Binder mutations on a mixed aromatic and charged face of a bacterial luciferase domain-containing protein

This site poses a problem of mixed chemistry. Exposed tryptophan and phenylalanine rings call for nonpolar cover, yet they lie among lysine, arginine, histidine and glutamate side chains and open stretches of backbone, which call for charge and hydrogen bonds. A binder has to answer both demands with neighboring residues. The target is a luciferase domain-containing protein from Bacteria, and the binder is an 80-residue minibinder. The structures are computed models, and every effect on binding comes from a structure prediction model's scoring of the interface; nothing here was measured.

Target sequence: MKEKLLDELMQIPGLEEKHWPGRDDGFSSLLYRGKEFAHFHDDFELDLKLTKTLIAREGLSHPENSRVHPNRSKNSQWIELPIVENSDVERIVQLVKMAIQKL
Starting binder sequence: MSPRRRRLRRLVRRLLRRIRAGQVDVSAATEFALEEMARLLEAGELTDAQIAEGRAEILINDADAFDPDELAEIRRVMGQ

A model of the two together, with the target as the first chain:
Amino acid sequence: MKEKLLDELMQIPGLEEKHWPGRDDGFSSLLYRGKEFAHFHDDFELDLKLTKTLIAREGLSHPENSRVHPNRSKNSQWIELPIVENSDVERIVQLVKMAIQKL
Amino acid sequence: MSPRRRRLRRLVRRLLRRIRAGQVDVSAATEFALEEMARLLEAGELTDAQIAEGRAEILINDADAFDPDELAEIRRVMGQ
Repeated sequence: MKEKLLDELMQIPGLEEKHWPGRDDGFSSLLYRGKEFAHFHDDFELDLKLTKTLIAREGLSHPENSRVHPNRSKNSQWIELPIVENSDVERIVQLVKMAIQKL
Repeated sequence: MSPRRRRLRRLVRRLLRRIRAGQVDVSAATEFALEEMARLLEAGELTDAQIAEGRAEILINDADAFDPDELAEIRRVMGQ
């Protein structure tokens, strides 16, 4: 699922994936025109910076049993989004387009 | 280590502790900049240019993630 998501995201002009030195655990960041707005900790979720307003408007909630962000505040600007099925990919692409409009 | 470098080390350690505890959510760029500064401080190898670069990275990516007092401390301690 992550590979399909990346294939679709890389069609967006100005969007790129950055890999970090010393990270061989699947961690990477998404940048729009050089500014980081999202990252993957592994293949199973995208961590996306939105606003509190957009998170609420889109009906998103922070996972209760997050493996990667177990202590994240309900008021965080970052939302963890699962990448499990095709509808997740379609939803995440829409949310990314909203996120980069706010950059 | 100079008094300024000691203040910087305390600040970097505090910020990393808060980030790792989930109290502040920041970009990977900010966390890496803080981790790199901590490593270079312990090695005695952190230059003024590297401090300025780390400061710029933090402020460009995550100025809105920090409390106003914390942001002011970042600007002051990592400034000059």

In the starting design, the binder's Asp25, in a loop, forms a salt bridge with the target's Arg72, hydrogen-bonds to Ser76 and lies against Trp78. Ser27, at the end of that loop, touches Glu36. On helix 2, Ala28, Ala29 and Phe32 cover Trp20, and the backbones of Ala28 and Ala29 hydrogen-bond to Glu36. On helix 3, Asp64 forms a salt bridge with Lys49.

1. The first design combines D25K and A28K. Asp25 holds Arg72, Ser76 and Trp78, while Ala28 sits against Trp20 and Phe27. The pair ranks worse than the starting design, which stays the best design so far. The model places neither lysine reliably, so no new contacts can be read. One likely factor is charge: Lys25 would bring a positive group toward Arg72, where an acid had been.

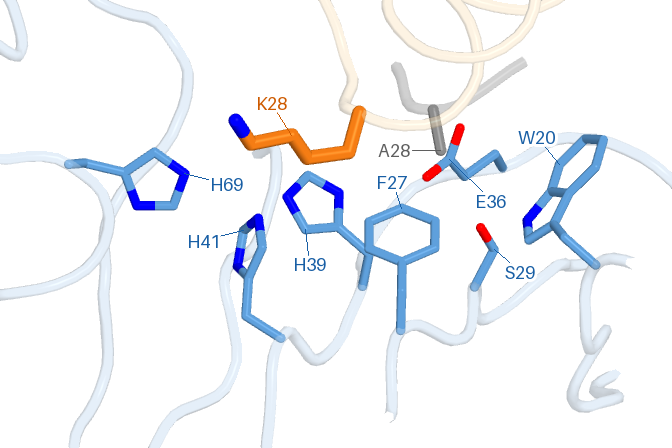
Close-up of A28K, with the old side chain gray, the new one orange and the target's residues, including Trp20, Phe27 and Glu36, blue. In every panel, a dashed line is a polar contact in that particular model; a bond that most other predictions lack is treated as absent in the text.

2. A21R and A28D are made together on the starting design. Ala21, on helix 1, only grazes the target's Asn71; Ala28 contacts Trp20 and Phe27. Computed binding is essentially unchanged, and the starting design is kept. Arg21 gains little, while Asp28 hydrogen-bonds to His39, His41 and His69 but gives up Trp20. Elsewhere, Asp25 loses its salt bridge with Arg72. Asp28 also comes near Asp47, and this like charge may offset the new hydrogen bonds.

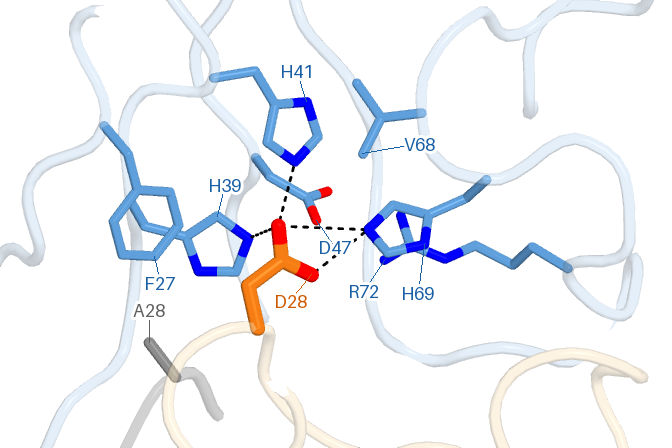
Close-up of A28D, with the target's His39, His41, Asp47 and His69 among the residues drawn.

3. The next design carries G22D, in the loop after helix 1, and I60F, on helix 3. Gly22 makes only slight contact with Asn71 and Arg72, and Ile60 only slight contact with Lys35. This design scores far above the starting one and becomes the best design so far. Asp22 now hydrogen-bonds to His69 and to the backbone of Asn71, and Phe60 lies over Gly34 and Lys35. Both mutations probably add contact where the old side chains offered little, but their shares cannot be separated here.

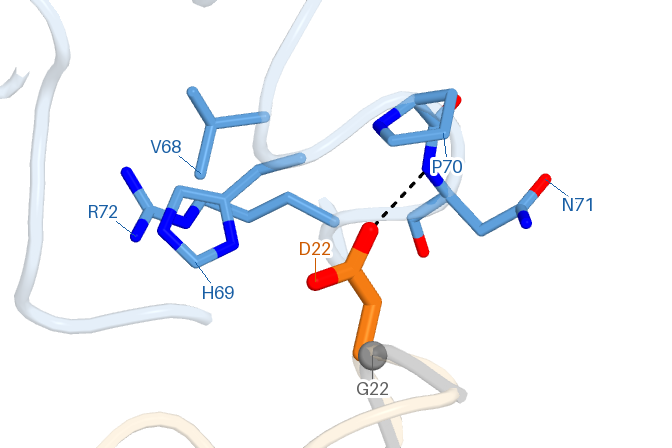
Close-up of G22D, with the target's His69, Asn71 and Arg72 among the residues drawn.

4. A28P and F32Q both fall on helix 2. Ala28 touches Trp20 and Phe27 and hydrogen-bonds through its backbone to Glu36; Phe32 covers the same two rings. Predicted affinity decreases sharply, and the mutations are not kept. Pro28 still reaches Trp20 and Phe27, and also Glu36 and His39, but the backbone hydrogen bond is gone. Gln32 keeps Trp20 and loses Phe27. Proline has no backbone N–H to offer, which may be part of the cost.

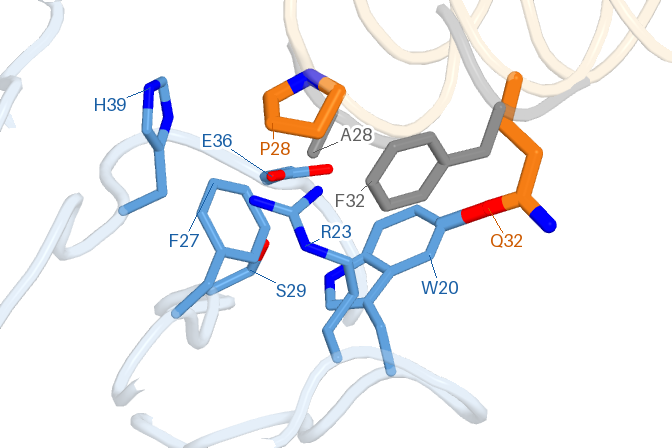
Close-up of A28P and F32Q, with the target's Trp20, Phe27, Glu36 and His39 among the residues drawn.

5. Here S27K joins F32Q. Ser27 rests on Glu36, and Phe32 on Trp20 and Phe27. The double mutant ranks far worse than the best design so far and is dropped. Neither new side chain has a dependable modelled position. A polar glutamine is probably a poor replacement for a phenylalanine facing two aromatic rings, though the part played by Lys27 remains unknown.

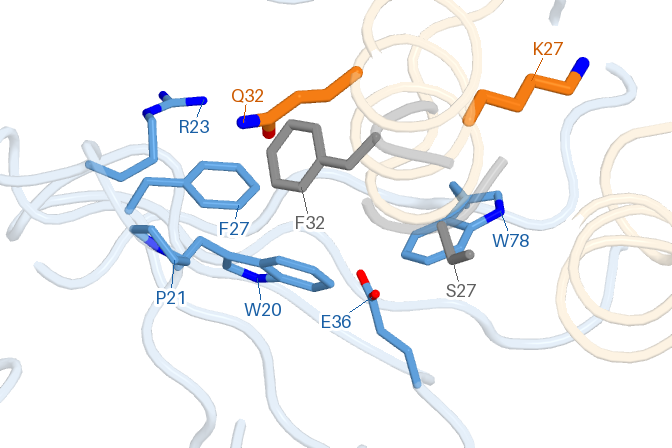
Close-up of F32Q and S27K, laid onto the earlier design's pose, with the target's Trp20, Phe27 and Glu36 among the residues drawn.

6. S27Y and A28R enlarge two adjacent residues. Ser27 contacts Glu36; Ala28 contacts Trp20 and Phe27, with its backbone bonded to Glu36. The change is expected to hurt badly, and the best design so far stands. The model cannot settle on a binding pose, so the contacts do not explain the result. Sheer size at two neighboring positions is one possible cause.

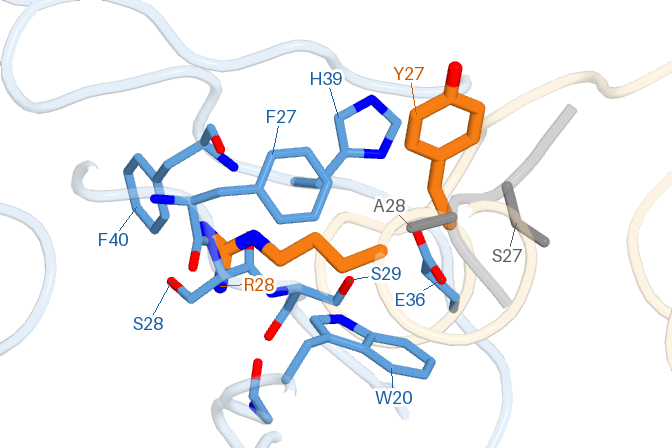
Close-up of A28R and S27Y, laid onto the earlier design's pose, with the target's Trp20, Phe27, Glu36 and His39 among the residues drawn.

7. D22E lengthens the loop acid, and D64H changes helix 3. Asp22 hydrogen-bonds to His69 and the backbone of Asn71, while Asp64 forms the salt bridge with Lys49. Computed binding goes down by a wide margin, and neither mutation is carried forward. No reliable contacts are predicted for Glu22 or His64. Loss of the negative charge facing Lys49 may contribute, but the two effects cannot be told apart.

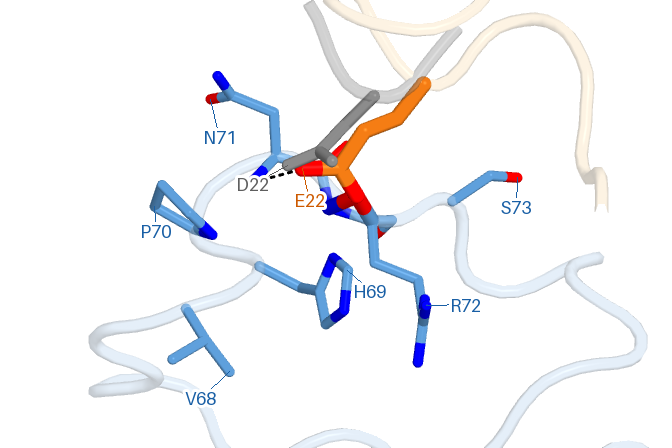
Close-up of D22E, with the target's His69, Asn71 and Arg72 among the residues drawn.

8. D25E is made alone. Asp25 forms a salt bridge with Arg72, hydrogen-bonds to Ser76 and touches Trp78. The mutation scores far below the best design so far, which is retained. Glu25 keeps the salt bridge and the hydrogen bond but loses Trp78. Nearby, Asp22 loses its hydrogen bond to the backbone of Asn71 and its packing against His69 and Arg72. The charge is the same, so the longer side chain is the likely source of the disturbance.

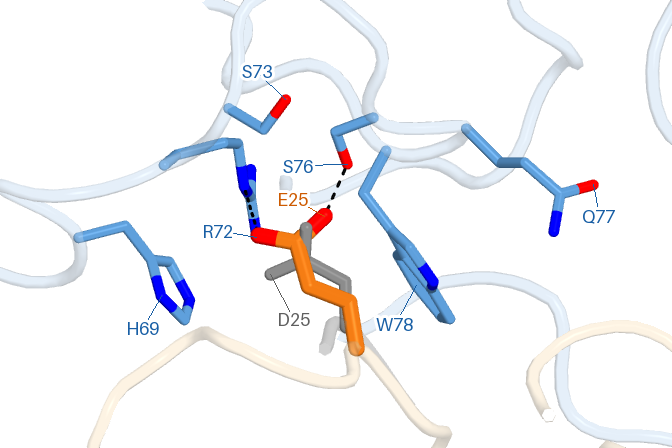
Close-up of D25E, with the target's Arg72, Ser76 and Trp78 among the residues drawn.

9. F60V tests helix 3 by itself. Phe60 covers Gly34 and Lys35. The mutant ranks worse, and Phe60 stays. Val60 has only marginal contact with Lys35, and the neighboring Asn61 loses its hydrogen bond to the backbone of Glu36. Valine is nonpolar too, so the shortfall is probably one of size.

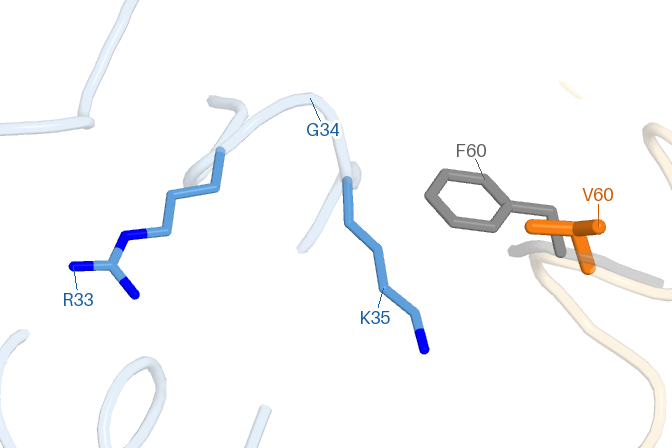
Close-up of F60V, with the target's Arg33, Gly34 and Lys35 drawn.

10. F32Y, on helix 2, is paired with D62W, on helix 3. Phe32 lies against Trp20 and Phe27, and Asp62 just meets Lys49. Predicted affinity decreases strongly, leaving the best design so far in place. Neither aromatic residue is placed with confidence. The contacts offer no explanation, and the pairing leaves open which mutation is responsible.

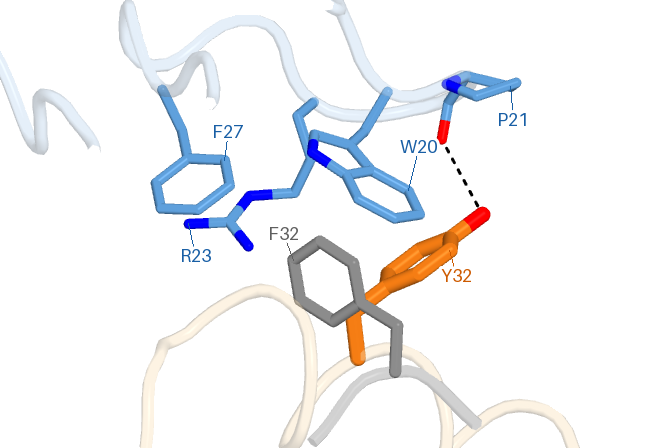
Close-up of F32Y, with the target's Trp20, Pro21, Arg23 and Phe27 drawn.

11. F60P is another single change at the position that covers Gly34 and Lys35. It is expected to hurt, and it is not adopted. Pro60 has only faint contact with Lys35, and Asn61 again loses its hydrogen bond to the backbone of Glu36. As with valine, the smaller side chain probably leaves the strand poorly covered.

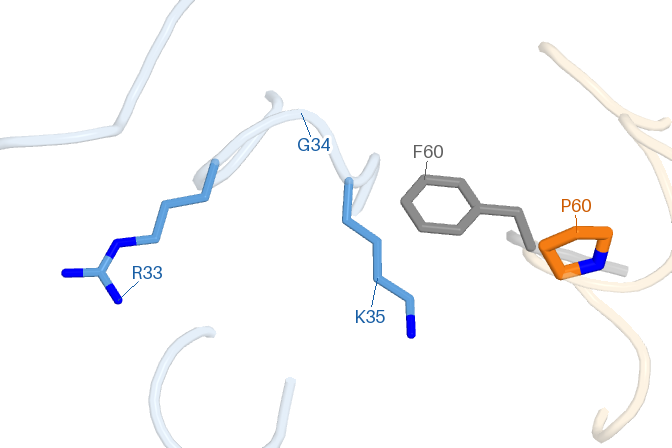
Close-up of F60P, with the target's Arg33, Gly34 and Lys35 drawn.

12. D22G restores glycine in the loop, and N61E alters helix 3. Asp22 contacts His69, Asn71 and Arg72, while Asn61 hydrogen-bonds to the backbone of Glu36. Together they score far below the best design so far and are rejected. Glu61 keeps that hydrogen bond and adds contact with Lys35, but Gly22 has only slight contact with Asn71, Arg72 and Ser73. The lost side-chain hydrogen bonds of Asp22 are a plausible cause, though not an isolated one.

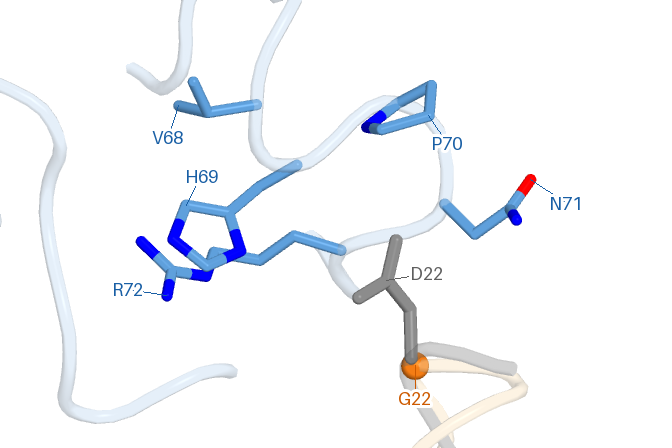
Close-up of D22G, with the target's His69, Asn71 and Arg72 among the residues drawn.

13. A28S is a small single mutation on helix 2. Ala28 touches Trp20 and Phe27, and its backbone hydrogen-bonds to Glu36. Computed binding goes down, so alanine remains. Ser28 keeps Phe27 and the backbone bond and adds a side-chain hydrogen bond to Glu36, but it no longer packs against Trp20. The gain in polarity apparently does not repay the lost contact with the ring.

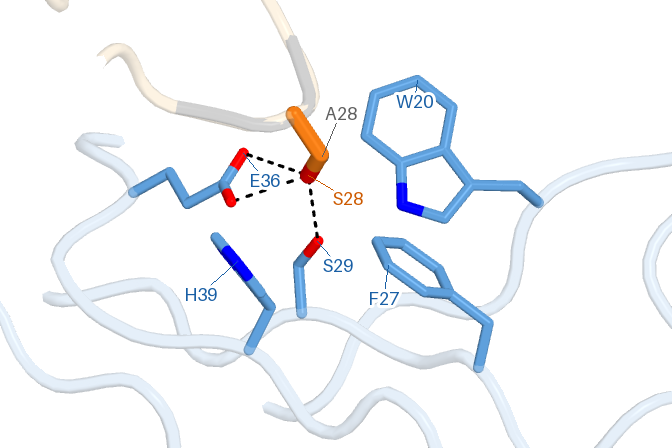
Close-up of A28S, with the target's Trp20, Phe27 and Glu36 among the residues drawn.

14. A29S makes the same exchange one residue along. Ala29 rests on Trp20, with its backbone hydrogen-bonded to Glu36. This design ranks better and becomes the best design so far. Ser29 keeps both interactions and adds a side-chain hydrogen bond to Glu36, although Phe32 loses its contact with Phe27. The added polar contact, at no cost to Trp20, is the likely benefit.

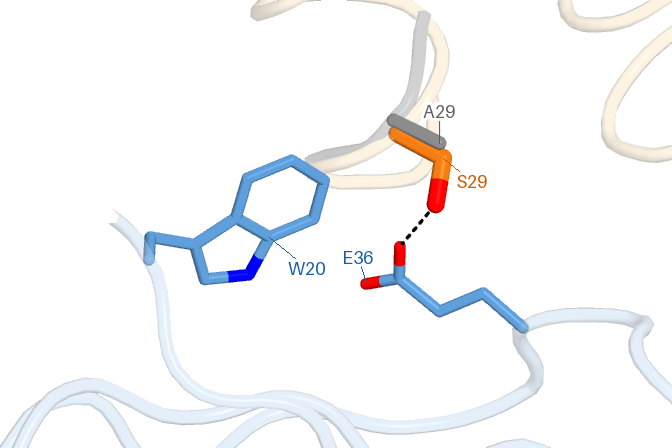
Close-up of A29S, with the target's Trp20 and Glu36 drawn.

15. F60H returns to helix 3, where Phe60 lies over Gly34 and Lys35. The mutant scores below the best design so far, and phenylalanine is kept. His60 hydrogen-bonds to the backbone of Gly34 but loses the packing on both residues. A smaller, more polar ring seems to cover this spot less well.

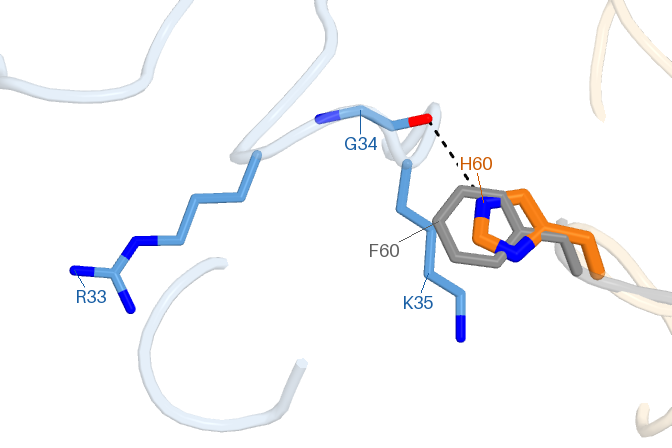
Close-up of F60H, with the target's Arg33, Gly34 and Lys35 drawn.

16. D22Q is combined with A28Y. Asp22 hydrogen-bonds to His69 and to the backbones of Asn71 and Arg72; Ala28 touches Trp20 and Phe27. The design holds level with the best so far, which is not replaced. Gln22 hydrogen-bonds to the backbones of Val68, Asn71 and Arg72, and Tyr28 keeps the contacts alanine had. Glutamine's ability to hydrogen-bond may explain why losing the charge costs so little, unless Tyr28 is compensating.

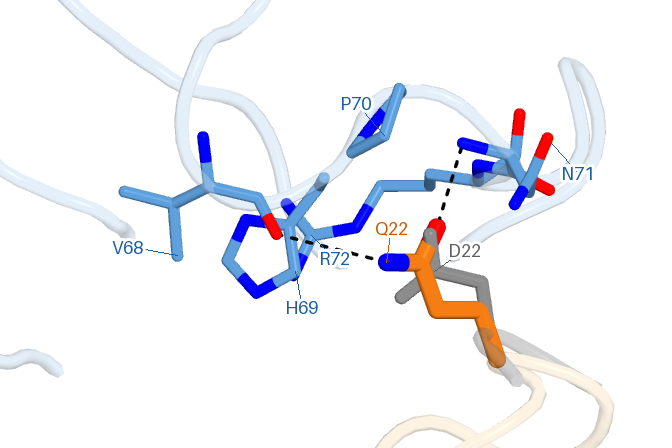
Close-up of D22Q, with the target's Val68, His69, Asn71 and Arg72 among the residues drawn.

17. S27M stands alone. Ser27 touches Glu36 and Trp78. The mutant ranks worse, and serine stays. Met27 does reach more of the target, adding Phe37 and Lys49, but Phe60 loses Gly34 and Lys35, and Asn61 loses its hydrogen bond to the backbone of Glu36. The larger side chain probably gains its contacts at the expense of helix 3.

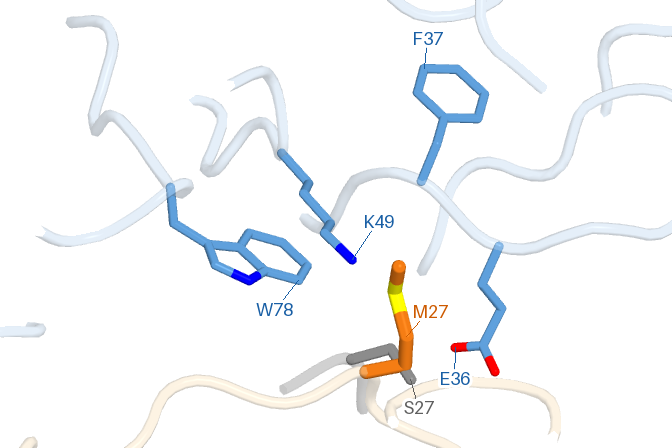
Close-up of S27M, with the target's Glu36, Phe37, Lys49 and Trp78 drawn.

18. D22G is now paired with F60E. Asp22 bonds with His69 and the backbones of Asn71 and Arg72, and Phe60 covers Gly34 and Lys35. Predicted affinity falls steeply, and the best design so far is unchanged. Gly22 and Glu60 each keep only slight contact. Glu60 has the opposite charge to Lys35, yet this does not appear to make up for the lost surface and hydrogen bonds.

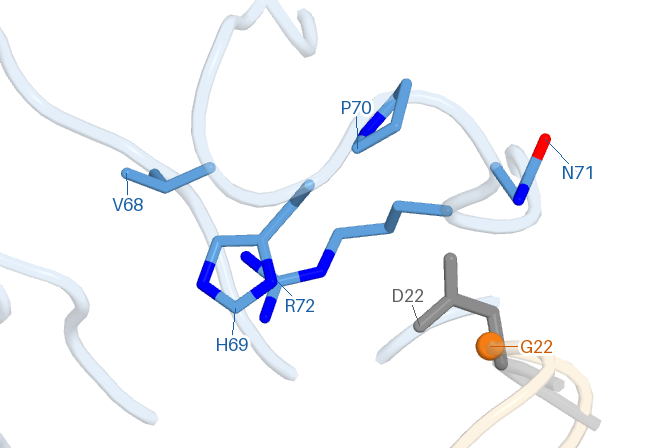
Close-up of D22G, with the target's His69, Asn71 and Arg72 among the residues drawn.

19. A28Y and F32Y place two tyrosines on helix 2. Ala28 contacts Trp20 and Phe27; Phe32 contacts Trp20. The double mutant ranks better and becomes the best design so far. Tyr28 keeps the ring contacts and the backbone hydrogen bond to Glu36, while Tyr32 touches Pro21 as well as Trp20. Aromatic side chains plausibly suit this ring-rich patch, but the credit belongs to the pair.

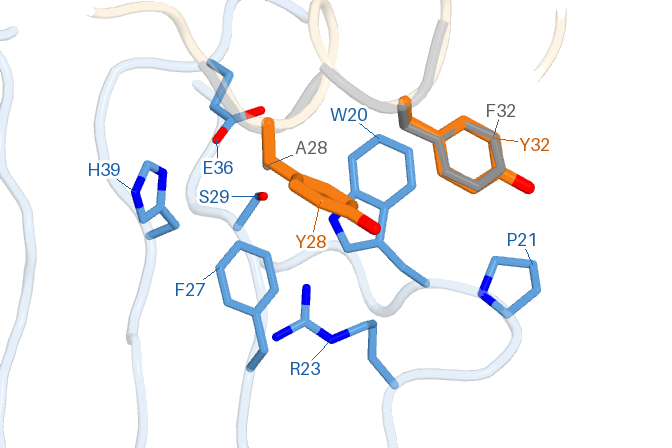
Close-up of A28Y and F32Y, with the target's Trp20, Pro21, Phe27 and Glu36 among the residues drawn.

The overall best is this last design, with G22D, A28Y, A29S, F32Y and I60F. It ranks far better than the starting design, and its interface is predicted with confidence.

Final binder sequence: MSPRRRRLRRLVRRLLRRIRADQVDVSYSTEYALEEMARLLEAGELTDAQIAEGRAEILFNDADAFDPDELAEIRRVMGQ

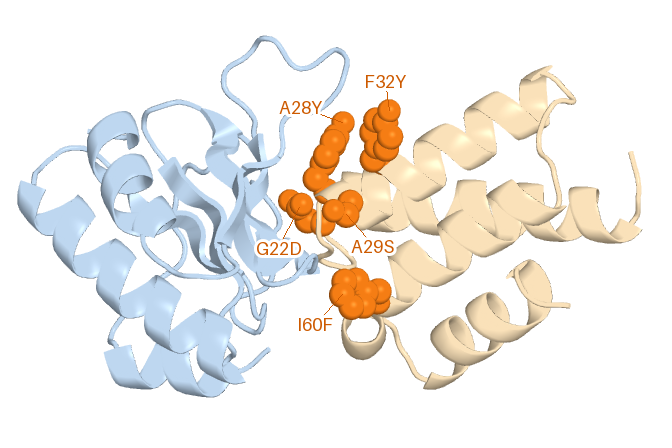
The whole final complex, with the target pale blue, the binder pale orange and the side chains that differ from the start shown as orange spheres.

The predictions favor a binder that treats this target as three adjoining surfaces. Around Trp20, Phe27 and Glu36, helix 2 carries the interface. Position 28 should keep its contact with Trp20, which serine loses, and tyrosine is tolerated there. Position 29 favors a small serine that also bonds to Glu36. Position 32 appears to need an aromatic residue: both designs with glutamine fall far behind, though each has a second mutation, and tyrosine does well only beside Tyr28.

Along His69 to Ser76, the loop needs compact, polar side chains. Position 25 calls for aspartate specifically, since glutamate alone is costly. Position 22 seems to want a hydrogen-bonding side chain. Aspartate serves well and glutamine may do, while glycine appears only in poor designs, always with a partner mutation.

Over Gly34 and Lys35, position 60 calls for phenylalanine; valine, proline and histidine each rank worse on their own. Asp64 is best left facing Lys49, although its one replacement was not tested alone. Position 27 favors a small serine. The main things to avoid are bulk at position 27, a longer acid at position 25, and polar contacts bought by uncovering Trp20.